# Designing an antibody against a DUF424 protein

The target is a DUF424 domain-containing protein from Archaea.

Target sequence: MPAPSPKWRRMDHKGFSVRTAAFQGRVLVNICDEELVGKVVEEGKLKVHLSKEFYSGEVVEKGEALRLIRTCSVVNLAGERSVSLAVENEIGTPEAIREIEDVPFLMIYKFSG

Starting antibody Fv, numbered sequentially along each chain: VH: QVQLQQSDAELVKPGASVKISCKASGYNFTNIKQHWVKQKPEQGLEWIGYIKPETDKTKYNEKFKGKATLTADKSSSTAYMQLNSLTSEDSAVYFCKMRAIAYWGQGTTLTVSS VL: DIVMTQSQKFMSTSLGNRVSVTCKASQNVGSHLAWFQQKPGQSPKTLIYSADERKSGVPDRFTGSGSGTDFTLTINNVQSEDLAEYFCQQYNKKPHTFGGGTKLEIK

Predicted starting complex, target first:
């Protein structure tokens, strides 16, 4: 079996799991770092399932994830890469970030007329 | 902008205690772990531990249990690290940082000298 | 504790060259690996997180690669402002641990 060249290249570019939904005439998107899908995080009273049923969807590259963050009315972000993508592009506010077991979460609501 | 502003450098005698502060702004201080790191000149970095201000939950590197005490004041968005029973081995620059990897304070130099 | 090893303590290079700083973990840390730059007299700055994600504002000539136990920070087209010490850190398991650092000199 030939050694995949370059397999380290595949690891250079982890994707984002995205799932969209309609709610009250608006587009809602859940974006989760691909490597977190299937995990459960809990701390104190909080327990969050990053389950395939709610977070699994199409795996997209950073550019498409950012486009969805910019355009969707409600954006739910889970994971360091997803949250950083929004905050470092000045979408959402760092003051809304919450950590559960070292996983940051951010919910962004956009009010548009 | 996320900012972490630490207290000024300290010069203290062996056996004393010191309390270093880290004032946070630009993020949810209450719901984000505040970490502390020690750096000795020309040496490596050592993780001391964290506090989560919401719950006052702490986690310490075993090496620093008994040496460091982490506290937080939610009303002022300020984390504190107290270092006890100081020796010359405690002379270092101490950093606070928001989350494990994100933002660093400017550092507080501690000099323990007789 | 997970030991992080940067086998090269010092490196010297010329402007425009490419250098690679390596970091090896004693246990699998997945992609929970960060790279920091520290210039003399300054606090560390995050360059790379999640092994290969550049933090905003970091020039694209900095790239991270690797997973598991073997990680590399590559600096392409080295600039004079890259004179610094570079540290890796694992944050997969507590206590979080740092590599010993690699000092980059630019001729």
């Amino acid at each position: 079996m030939p050694a995949p060249s370059p397999k380290w290249r595949r690891m250079d570019h982890k994707g984002f799991s995205v799932r969209t939904a309609a709610f009250q005439g608006r587009v809602l998107v859940n974006i989760c770092d691909e490597e977190l899908v299937g995990k459960v995080v809990e701390e104190g009273k909080l327990k969050v399932h990053l389950s395939k049923e709610f977070y699994s969807g199409e795996v997209v590259e950073k550019g498409e994830a950012l486009r969805l963050i910019r355009t969707c009315s409600v954006v739910n972000l889970a994971g360091e890469r997803s949250v950083s993508l929004a905050v470092e592009n000045e979408i959402g506010t760092p003051e809304a970030i919450r950590e559960i077991e070292d996983v940051p979460f951010l919910m962004i609501y956009k009010f548009s007329g | 902008q996320v900012q972490l502003q630490q207290s000024d450098a300290e010069l203290v005698k062996p056996g004393a205690s010191v309390k270093i502060s880290c004032k946070a702004s630009g993020y949810n201080f209450t719901n984000i772990k505040q970490h502390w790191v020690k750096q000795k000149p020309e040496q490596g970095l050592e993780w001391i531990g964290y506090i989560k201000p919401e719950t006052d939950k702490t986690k310490y590197n075993e090496k620093f249990k008994g040496k460091a005490t982490l506290t937080a004041d939610k009303s002022s968005s300020t984390a504190y690290m107290q270092l006890n029973s100081l020796t010359s081995e405690d002379s270092a620059v101490y950093f606070c940082k928001m989350r494990a990897i994100a933002y660093w304070g400017q550092g507080t130099t501690l000099t323990v000298s007789s | 504790d997970i030991v992080m090893t940067q086998s090269q303590k010092f490196m010297s290079t010329s402007l425009g060259n490419r250098v690679s700083v390596t970091c090896k973990a004693s246990q699998n840390v997945g992609s929970h690996l960060a790279w920091f730059q520290q210039k003399p007299g300054q606090s560390p700055k995050t360059l790379i997180y999640s092994a290969d994600e550049r933090k905003s504002g970091v020039p694209d000539r900095f790239t991270g690669s690797g997973s598991g136990t073997d990680f590399t920070l590559t600096i392409n087209n080295v600039q004079s402002e890259d004179l610094a010490e570079y540290f890796c850190q694992q944050y997969n398991k507590k206590p979080h641990t740092f590599g010993g650092g690699t000092k980059l000199e630019i001729k």

All structures and mutation effects here are computed rather than measured, with each outcome inferred from how a model scores the predicted interface.

## Heavy-chain CDR-H2 and CDR-H1

What does heavy-chain Lys52→Phe, in CDR-H2, do to the starting design?

Prediction: Affinity is higher. Lys52 packs against target Glu43, forms a salt bridge with it and hydrogen-bonds to the target's Glu99 backbone. Phe keeps only the packing, and heavy-chain Lys33 also loses its salt bridge to target Asp102. A nonpolar surface may suit this spot because covering a charged amine costs hydration that its bonds do not always repay. Phe52 is carried forward.

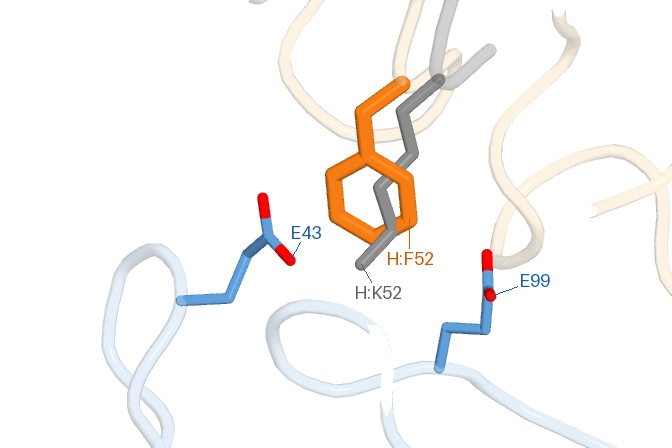
Heavy-chain Lys52→Phe beside target Glu43 and Glu99, with the old side chain gray, the new one orange and target residues blue. Only one of the repeated predictions is pictured each time, with dashes for its possible hydrogen bonds; the text goes by what most predictions agree on, which may be fewer bonds.

How does the design respond to heavy-chain Gly26→Ile + Tyr27→Trp in CDR-H1?

Prediction: The pair is inferior by the score. The original residues only graze target Pro94 and Glu95. Both replacements pack against Glu95, Trp27 hydrogen-bonds to it, and heavy-chain Asn28 gains a bond to its backbone. These added contacts do not explain the decline, and neither mutation can be blamed alone.

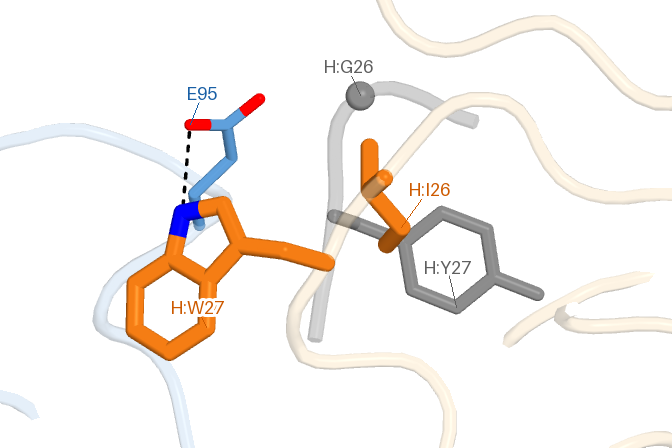
Heavy-chain Gly26→Ile + Tyr27→Trp near target Glu95, with the old binder laid onto the new pose.

What about heavy-chain Asn28→Asp, a change from amide to acid in the same loop?

Prediction: The antibody is less likely to bind, by the model. Asn28 rests against target Glu95 and hydrogen-bonds to the backbone of target Ile97, whereas Asp makes only glancing contact. Asp lacks the amide's hydrogen-bond donor and brings negative charge toward a glutamate, either of which could loosen this contact.

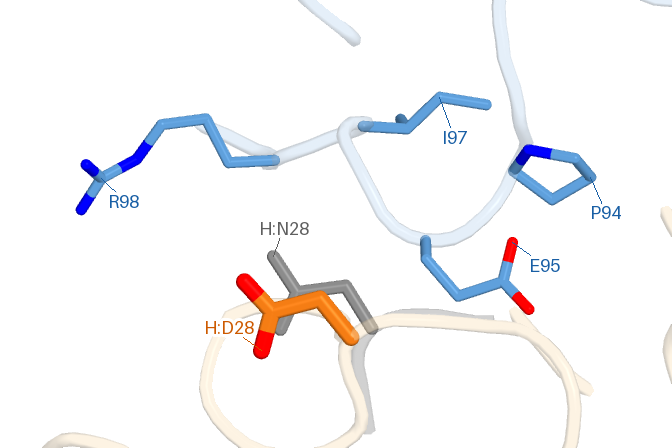
Heavy-chain Asn28→Asp with target Pro94, Glu95, Ile97 and Arg98.

## The light chain's CDR-L2 region and both CDR1 loops

What follows from light-chain Tyr49→Arg, in the framework just before CDR-L2?

Prediction: Affinity is about the same. Tyr49 lies against Glu80 and Arg81 on a target helix. Arg keeps the Glu80 contact and reaches along the helix to hydrogen-bond with Ser84 and form a salt bridge with Glu88, while heavy-chain Ala100 gains contact with target Glu99. The new bonds may simply offset the lost aromatic packing. Tyr49 stays.

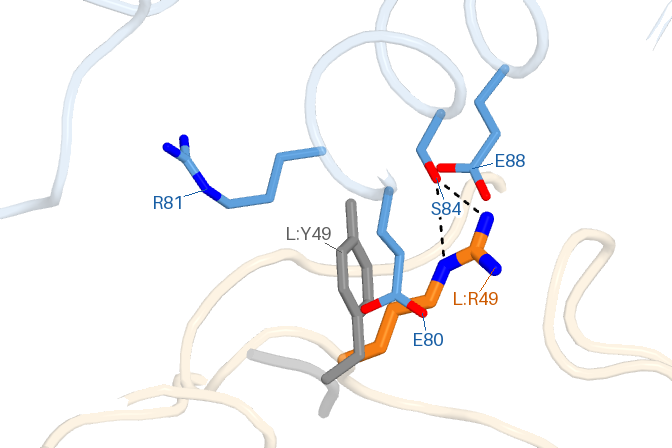
Light-chain Tyr49→Arg with target Glu80, Arg81, Ser84 and Glu88.

How do heavy-chain Asn31→Lys + light-chain His32→Lys, one in each CDR1, fare?

Prediction: The score hardly moves. Heavy-chain Lys31 retains Asn's packing on target Arg98 and its backbone-to-backbone bond with target Glu99, but trades a hydrogen bond to Arg98 for a nearby like charge. Light-chain Lys32 sits close to target Lys39, which His only brushed, and heavy-chain Asn28 loses its bond to target Ile97. Flexible, solvated lysines may soften the repulsion. Neither mutation is kept.

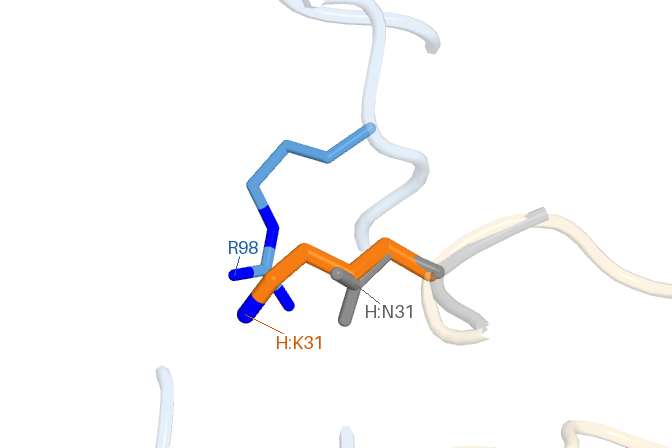
Heavy-chain Asn31→Lys beside target Arg98.

What happens with light-chain Ser50→Ala in CDR-L2?

Prediction: Binding is about as likely as before, by the model. Ser50 packs against target Arg81, and its backbone hydrogen-bonds to target Lys14. Ala keeps the packing without that bond, and heavy-chain Ala100 picks up contact with target Glu99. The hydroxyl appears dispensable, but with nothing gained, Ser50 remains.

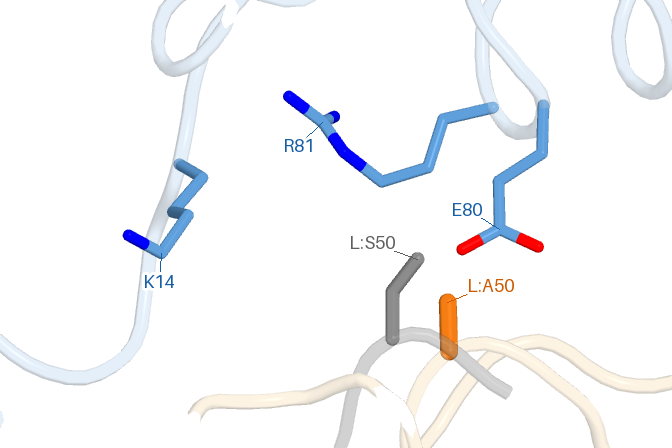
Light-chain Ser50→Ala with target Lys14, Glu80 and Arg81.

And what of light-chain Ser50→Lys + Ser56→Thr, at opposite ends of CDR-L2?

Prediction: Affinity is much lower. Lys50 forms a salt bridge with target Glu35, but loses the bond to target Lys14 and brings positive charge against target Arg81. Thr56 adds side-chain and backbone hydrogen bonds to target Glu88, where Ser only packed. Repulsion from Arg81 is a plausible cause, although this trial cannot separate the two mutations.

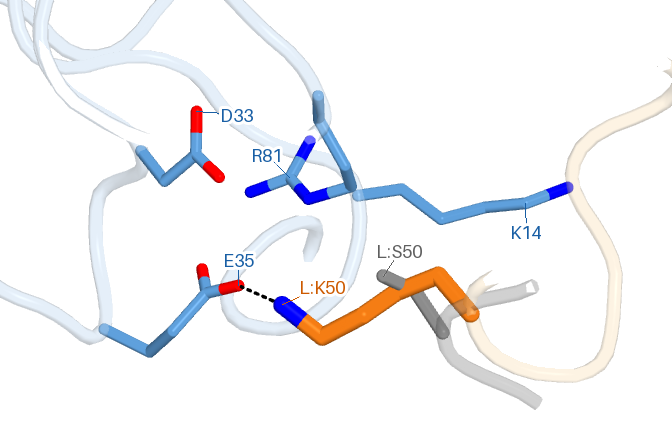
Light-chain Ser50→Lys among target Lys14, Asp33, Glu35 and Arg81.

Where does light-chain Ser50→Thr + Lys94→Thr, spanning CDR-L2 and CDR-L3, leave the design?

Prediction: It is inferior by the score. Thr50 preserves Ser's contacts and adds packing against target Glu80. Thr94, shorter than Lys and uncharged, gives up the salt bridge to target Asp102 and finds no stable partner. That lost charge pair is the more obvious suspect, though the branched Thr50 could also contribute.

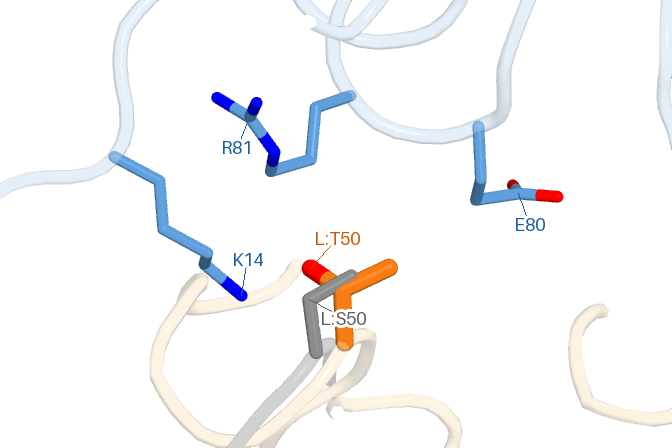
Light-chain Ser50→Thr with target Lys14, Glu80 and Arg81.

## Side chains in CDR-H1, CDR-L2 and CDR-H2

What is the effect of heavy-chain Ile32→Tyr in CDR-H1?

Prediction: The antibody is far less likely to bind, by the model. Ile32 packs against target Ile97, Arg98 and Glu99, where a loop runs into a strand. With Tyr, the model cannot place the antibody confidently, so no new contacts can be trusted. The ring may be too large for the space that Ile fills.

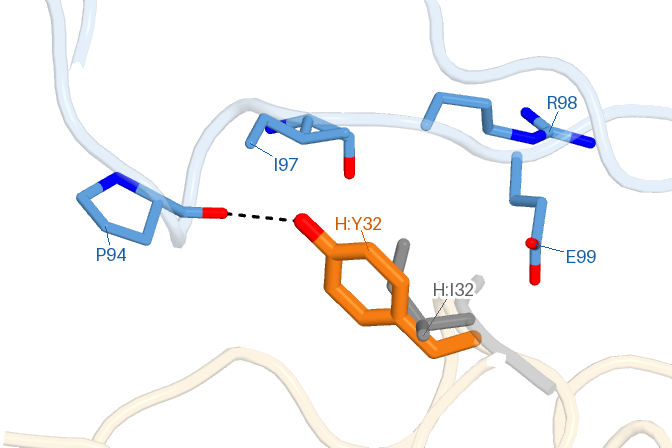
Heavy-chain Ile32→Tyr with target Pro94, Ile97, Arg98 and Glu99.

How does light-chain Ser56→Ala, at the end of CDR-L2, compare with the best design so far?

Prediction: The two are level by the score. Ser and Ala both rest against target Glu88, suggesting that this contact does not need a hydroxyl. Ser56 is retained.

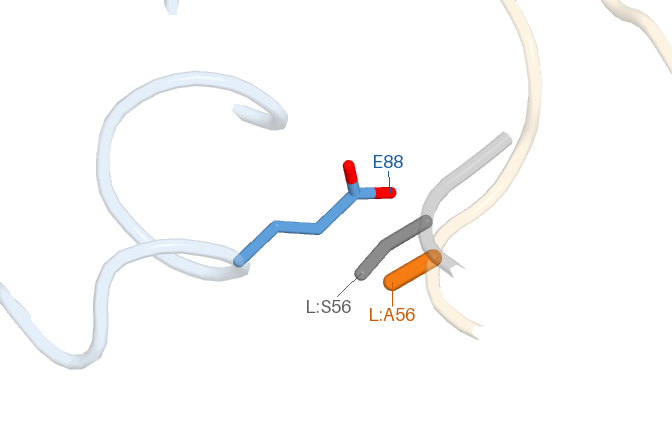
Light-chain Ser56→Ala beside target Glu88.

What does heavy-chain Phe52→Met, replacing a ring with a flexible chain, do in CDR-H2?

Prediction: Affinity is essentially unchanged. Met packs against target Glu43 as Phe does. This suggests that the position benefits from an uncharged packing surface, which need not be aromatic. Phe52 stays.

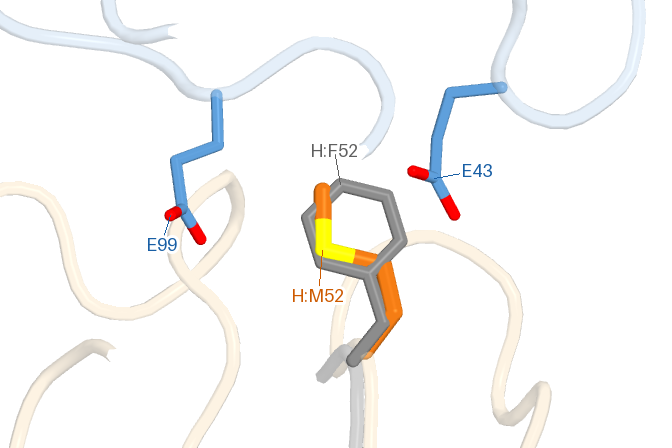
Heavy-chain Phe52→Met with target Glu43 and Glu99.

Back in CDR-H1, how does heavy-chain Ile32→Trp turn out?

Prediction: It is far inferior by the score. Trp still touches target Ile97 and Glu99 and reaches Pro104, but loses Ile's contact with Arg98. The hydrogen bond to the target's Ile97 backbone passes from heavy-chain Asn28 to Asn31, hinting that the loop shifts. Taken with the Tyr result, this suggests that position 32 has little room for a large ring.

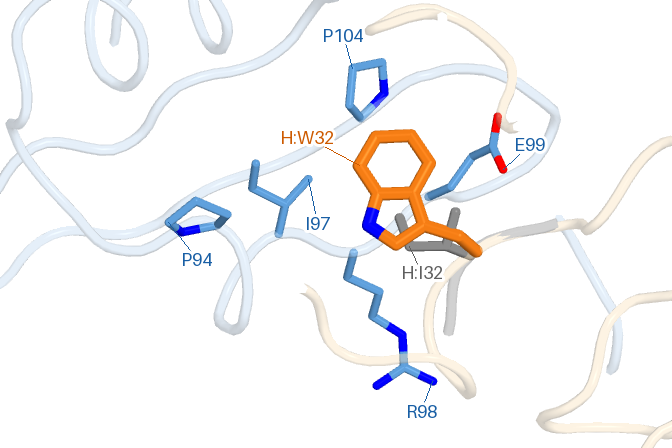
Heavy-chain Ile32→Trp with target Pro94, Ile97, Arg98, Glu99 and Pro104.

## Heavy-chain CDR-H3 and CDR-H2

What comes of heavy-chain Ile101→Leu, a swap between isomers in CDR-H3?

Prediction: The antibody is more likely to bind, by the model. Ile101 packs against the charged target Glu80, whereas Leu meets the nonpolar target Val87, Pro94 and Ile97. Branching one carbon farther from the backbone may let it settle into this hydrophobic patch. Although heavy-chain Asn28 loses its bond to target Ile97, Leu101 joins Phe52 in the best design so far.

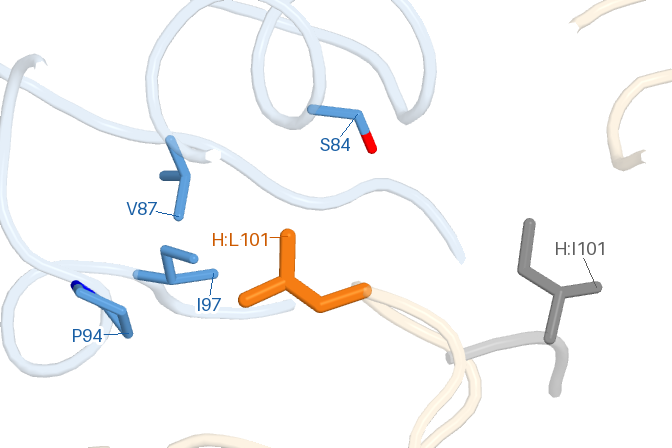
Heavy-chain Ile101→Leu with target Ser84, Val87, Pro94 and Ile97, with the old binder laid onto the new pose.

How does the model judge heavy-chain Thr55→Tyr + Arg99→Ile, in CDR-H2 and CDR-H3?

Prediction: The pair is superior by the score. Thr55 has no lasting contact, while Tyr reaches target Glu43 and Gly44. Arg99 forms a salt bridge with target Glu80, packs against target Asp102 and hydrogen-bonds to its backbone; Ile99 makes no stable target contact. The gain could come from the ring's added packing, from removing a charge that is costly to bury, or both. The two mutations are carried forward together.

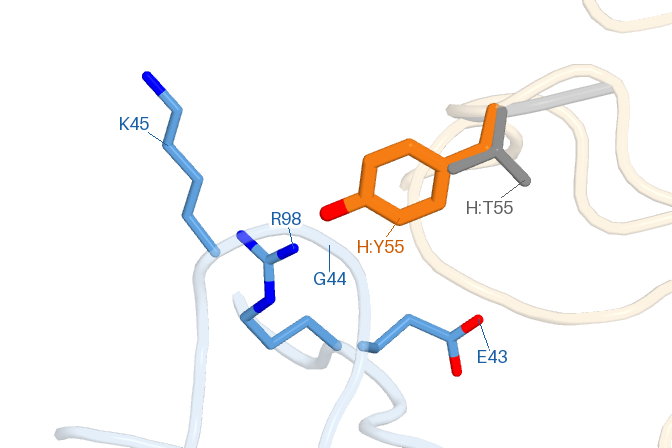
Heavy-chain Thr55→Tyr with target Glu43, Gly44, Lys45 and Arg98.

## Contacts around target Glu88, Glu43 and Glu80

What does light-chain Lys55→Arg, which keeps the charge, do in CDR-L2?

Prediction: Affinity stays roughly where it was. Both side chains only skim target Glu88, so the guanidinium group appears to have little to gain here. Lys55 remains.

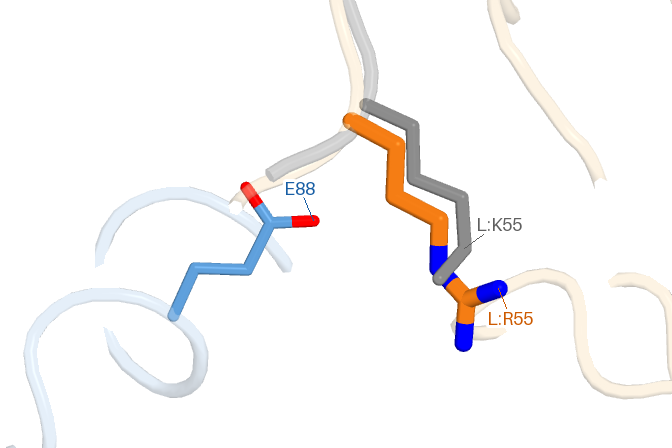
Light-chain Lys55→Arg near target Glu88.

What happens when heavy-chain Phe52→Lys + Leu101→Ile restore two starting residues?

Prediction: Affinity is far lower. Lys52 recovers its salt bridge with target Glu43 and its bond to the target's Glu99 backbone, but sits near the positive target Arg98. Heavy-chain Lys33 loses its own bridge to Glu43, and heavy-chain Tyr55 loses its packing. Ile101 gives up target Val87 and scarcely reaches Ile97. A new bridge from light-chain Lys55 to target Glu88 does not compensate. The result agrees with the earlier single mutations, though each reversal's share is unknown.

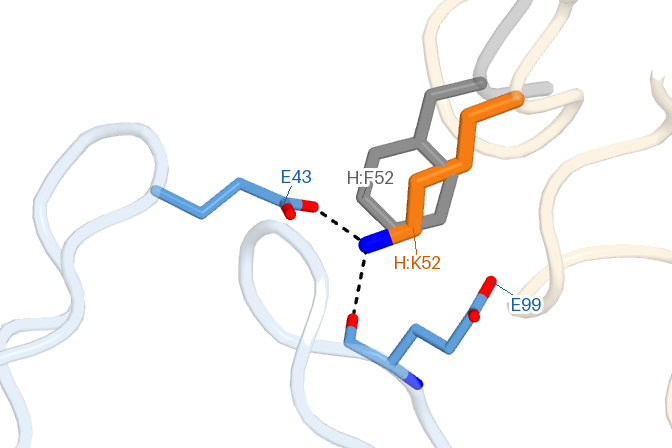
Heavy-chain Phe52→Lys with target Glu43 and Glu99.

How does heavy-chain Phe52→Tyr, adding a hydroxyl to the ring, perform?

Prediction: The model finds binding neither more nor less likely. Tyr keeps the packing on target Glu43, adds packing on target Glu99 and hydrogen-bonds to its backbone. Heavy-chain Asn28 and Asn31 gain bonds to target Ile97 and Arg98, respectively, while heavy-chain Glu54 loses its salt bridge to Arg98. The packing shared by Phe, Met and Tyr seems to be what counts. Phe52 is kept.

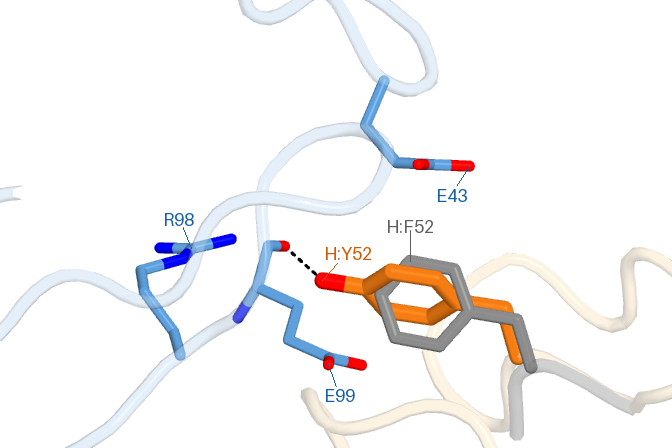
Heavy-chain Phe52→Tyr with target Glu43, Arg98 and Glu99.

What is the result of light-chain Tyr49→Trp in the framework?

Prediction: The design is much inferior by the score. Trp stays against target Glu80 but trades Arg81 for Ser84. Target Lys14 also loses both its hydrogen bond to light-chain Ser50 and its salt bridge to light-chain Asp52. Since the flexible Arg was tolerated here, the broad, rigid indole may be disturbing the neighboring CDR-L2. Tyr49 stays.

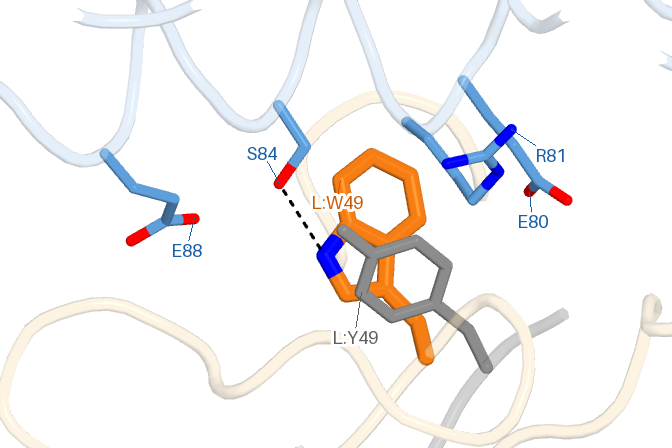
Light-chain Tyr49→Trp with target Glu80, Arg81, Ser84 and Glu88.

## What this target wants from a binder

The best design overall carries heavy-chain Lys52→Phe + Thr55→Tyr + Arg99→Ile + Ile101→Leu, with the light chain unchanged. Its predicted affinity is far higher than that of the starting design, and its interface is modelled with confidence.

Final design: VH: QVQLQQSDAELVKPGASVKISCKASGYNFTNIKQHWVKQKPEQGLEWIGYIFPEYDKTKYNEKFKGKATLTADKSSSTAYMQLNSLTSEDSAVYFCKMIALAYWGQGTTLTVSS VL: DIVMTQSQKFMSTSLGNRVSVTCKASQNVGSHLAWFQQKPGQSPKTLIYSADERKSGVPDRFTGSGSGTDFTLTINNVQSEDLAEYFCQQYNKKPHTFGGGTKLEIK

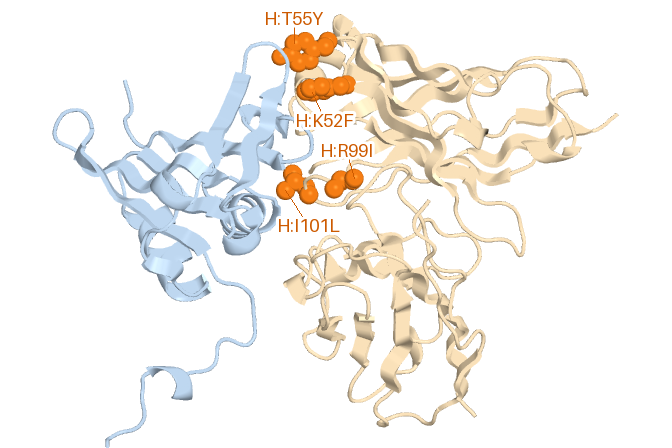
The whole final complex, with the target pale blue, the binder pale orange and side chains that differ from the start as orange spheres.

On the heavy chain, the predictions favor well-fitted nonpolar packing: Leu101 against target Val87 and Ile97, Ile32 against target Ile97 and Glu99, and an uncharged Phe, Met or Tyr at position 52 against target Glu43. Tyr55, over target Glu43 and Gly44, is favored in combination with Ile99. Polar contacts surround this packing. Heavy-chain Asn31 and Lys33 hydrogen-bond to target Glu99 through their backbones, Lys33 and Lys57 pair with target Glu43, and Glu54 pairs with target Arg98.

On the light chain, the predictions favor Tyr or Arg at position 49 against the target's Glu80 helix, with small residues such as Ser or Ala at 50 and 56. In the final model, light-chain Tyr91 hydrogen-bonds to target Glu80, and salt bridges join light-chain Asp52 to target Lys14, Glu53 to target Lys62 and Arg81, and Lys94 to target Asp102.

The predictions argue against large rings at heavy-chain 32, Asp at heavy-chain 28, Lys at heavy-chain 52, Ile at heavy-chain 101 and Trp at light-chain 49. Enlarging heavy-chain 26 and 27, placing Lys at light-chain 50 and removing light-chain Lys94 also look risky, though each was tested only in a pair of mutations. Throughout, the model tends to favor side chains that fit their space over those that merely add a hydrogen bond or salt bridge.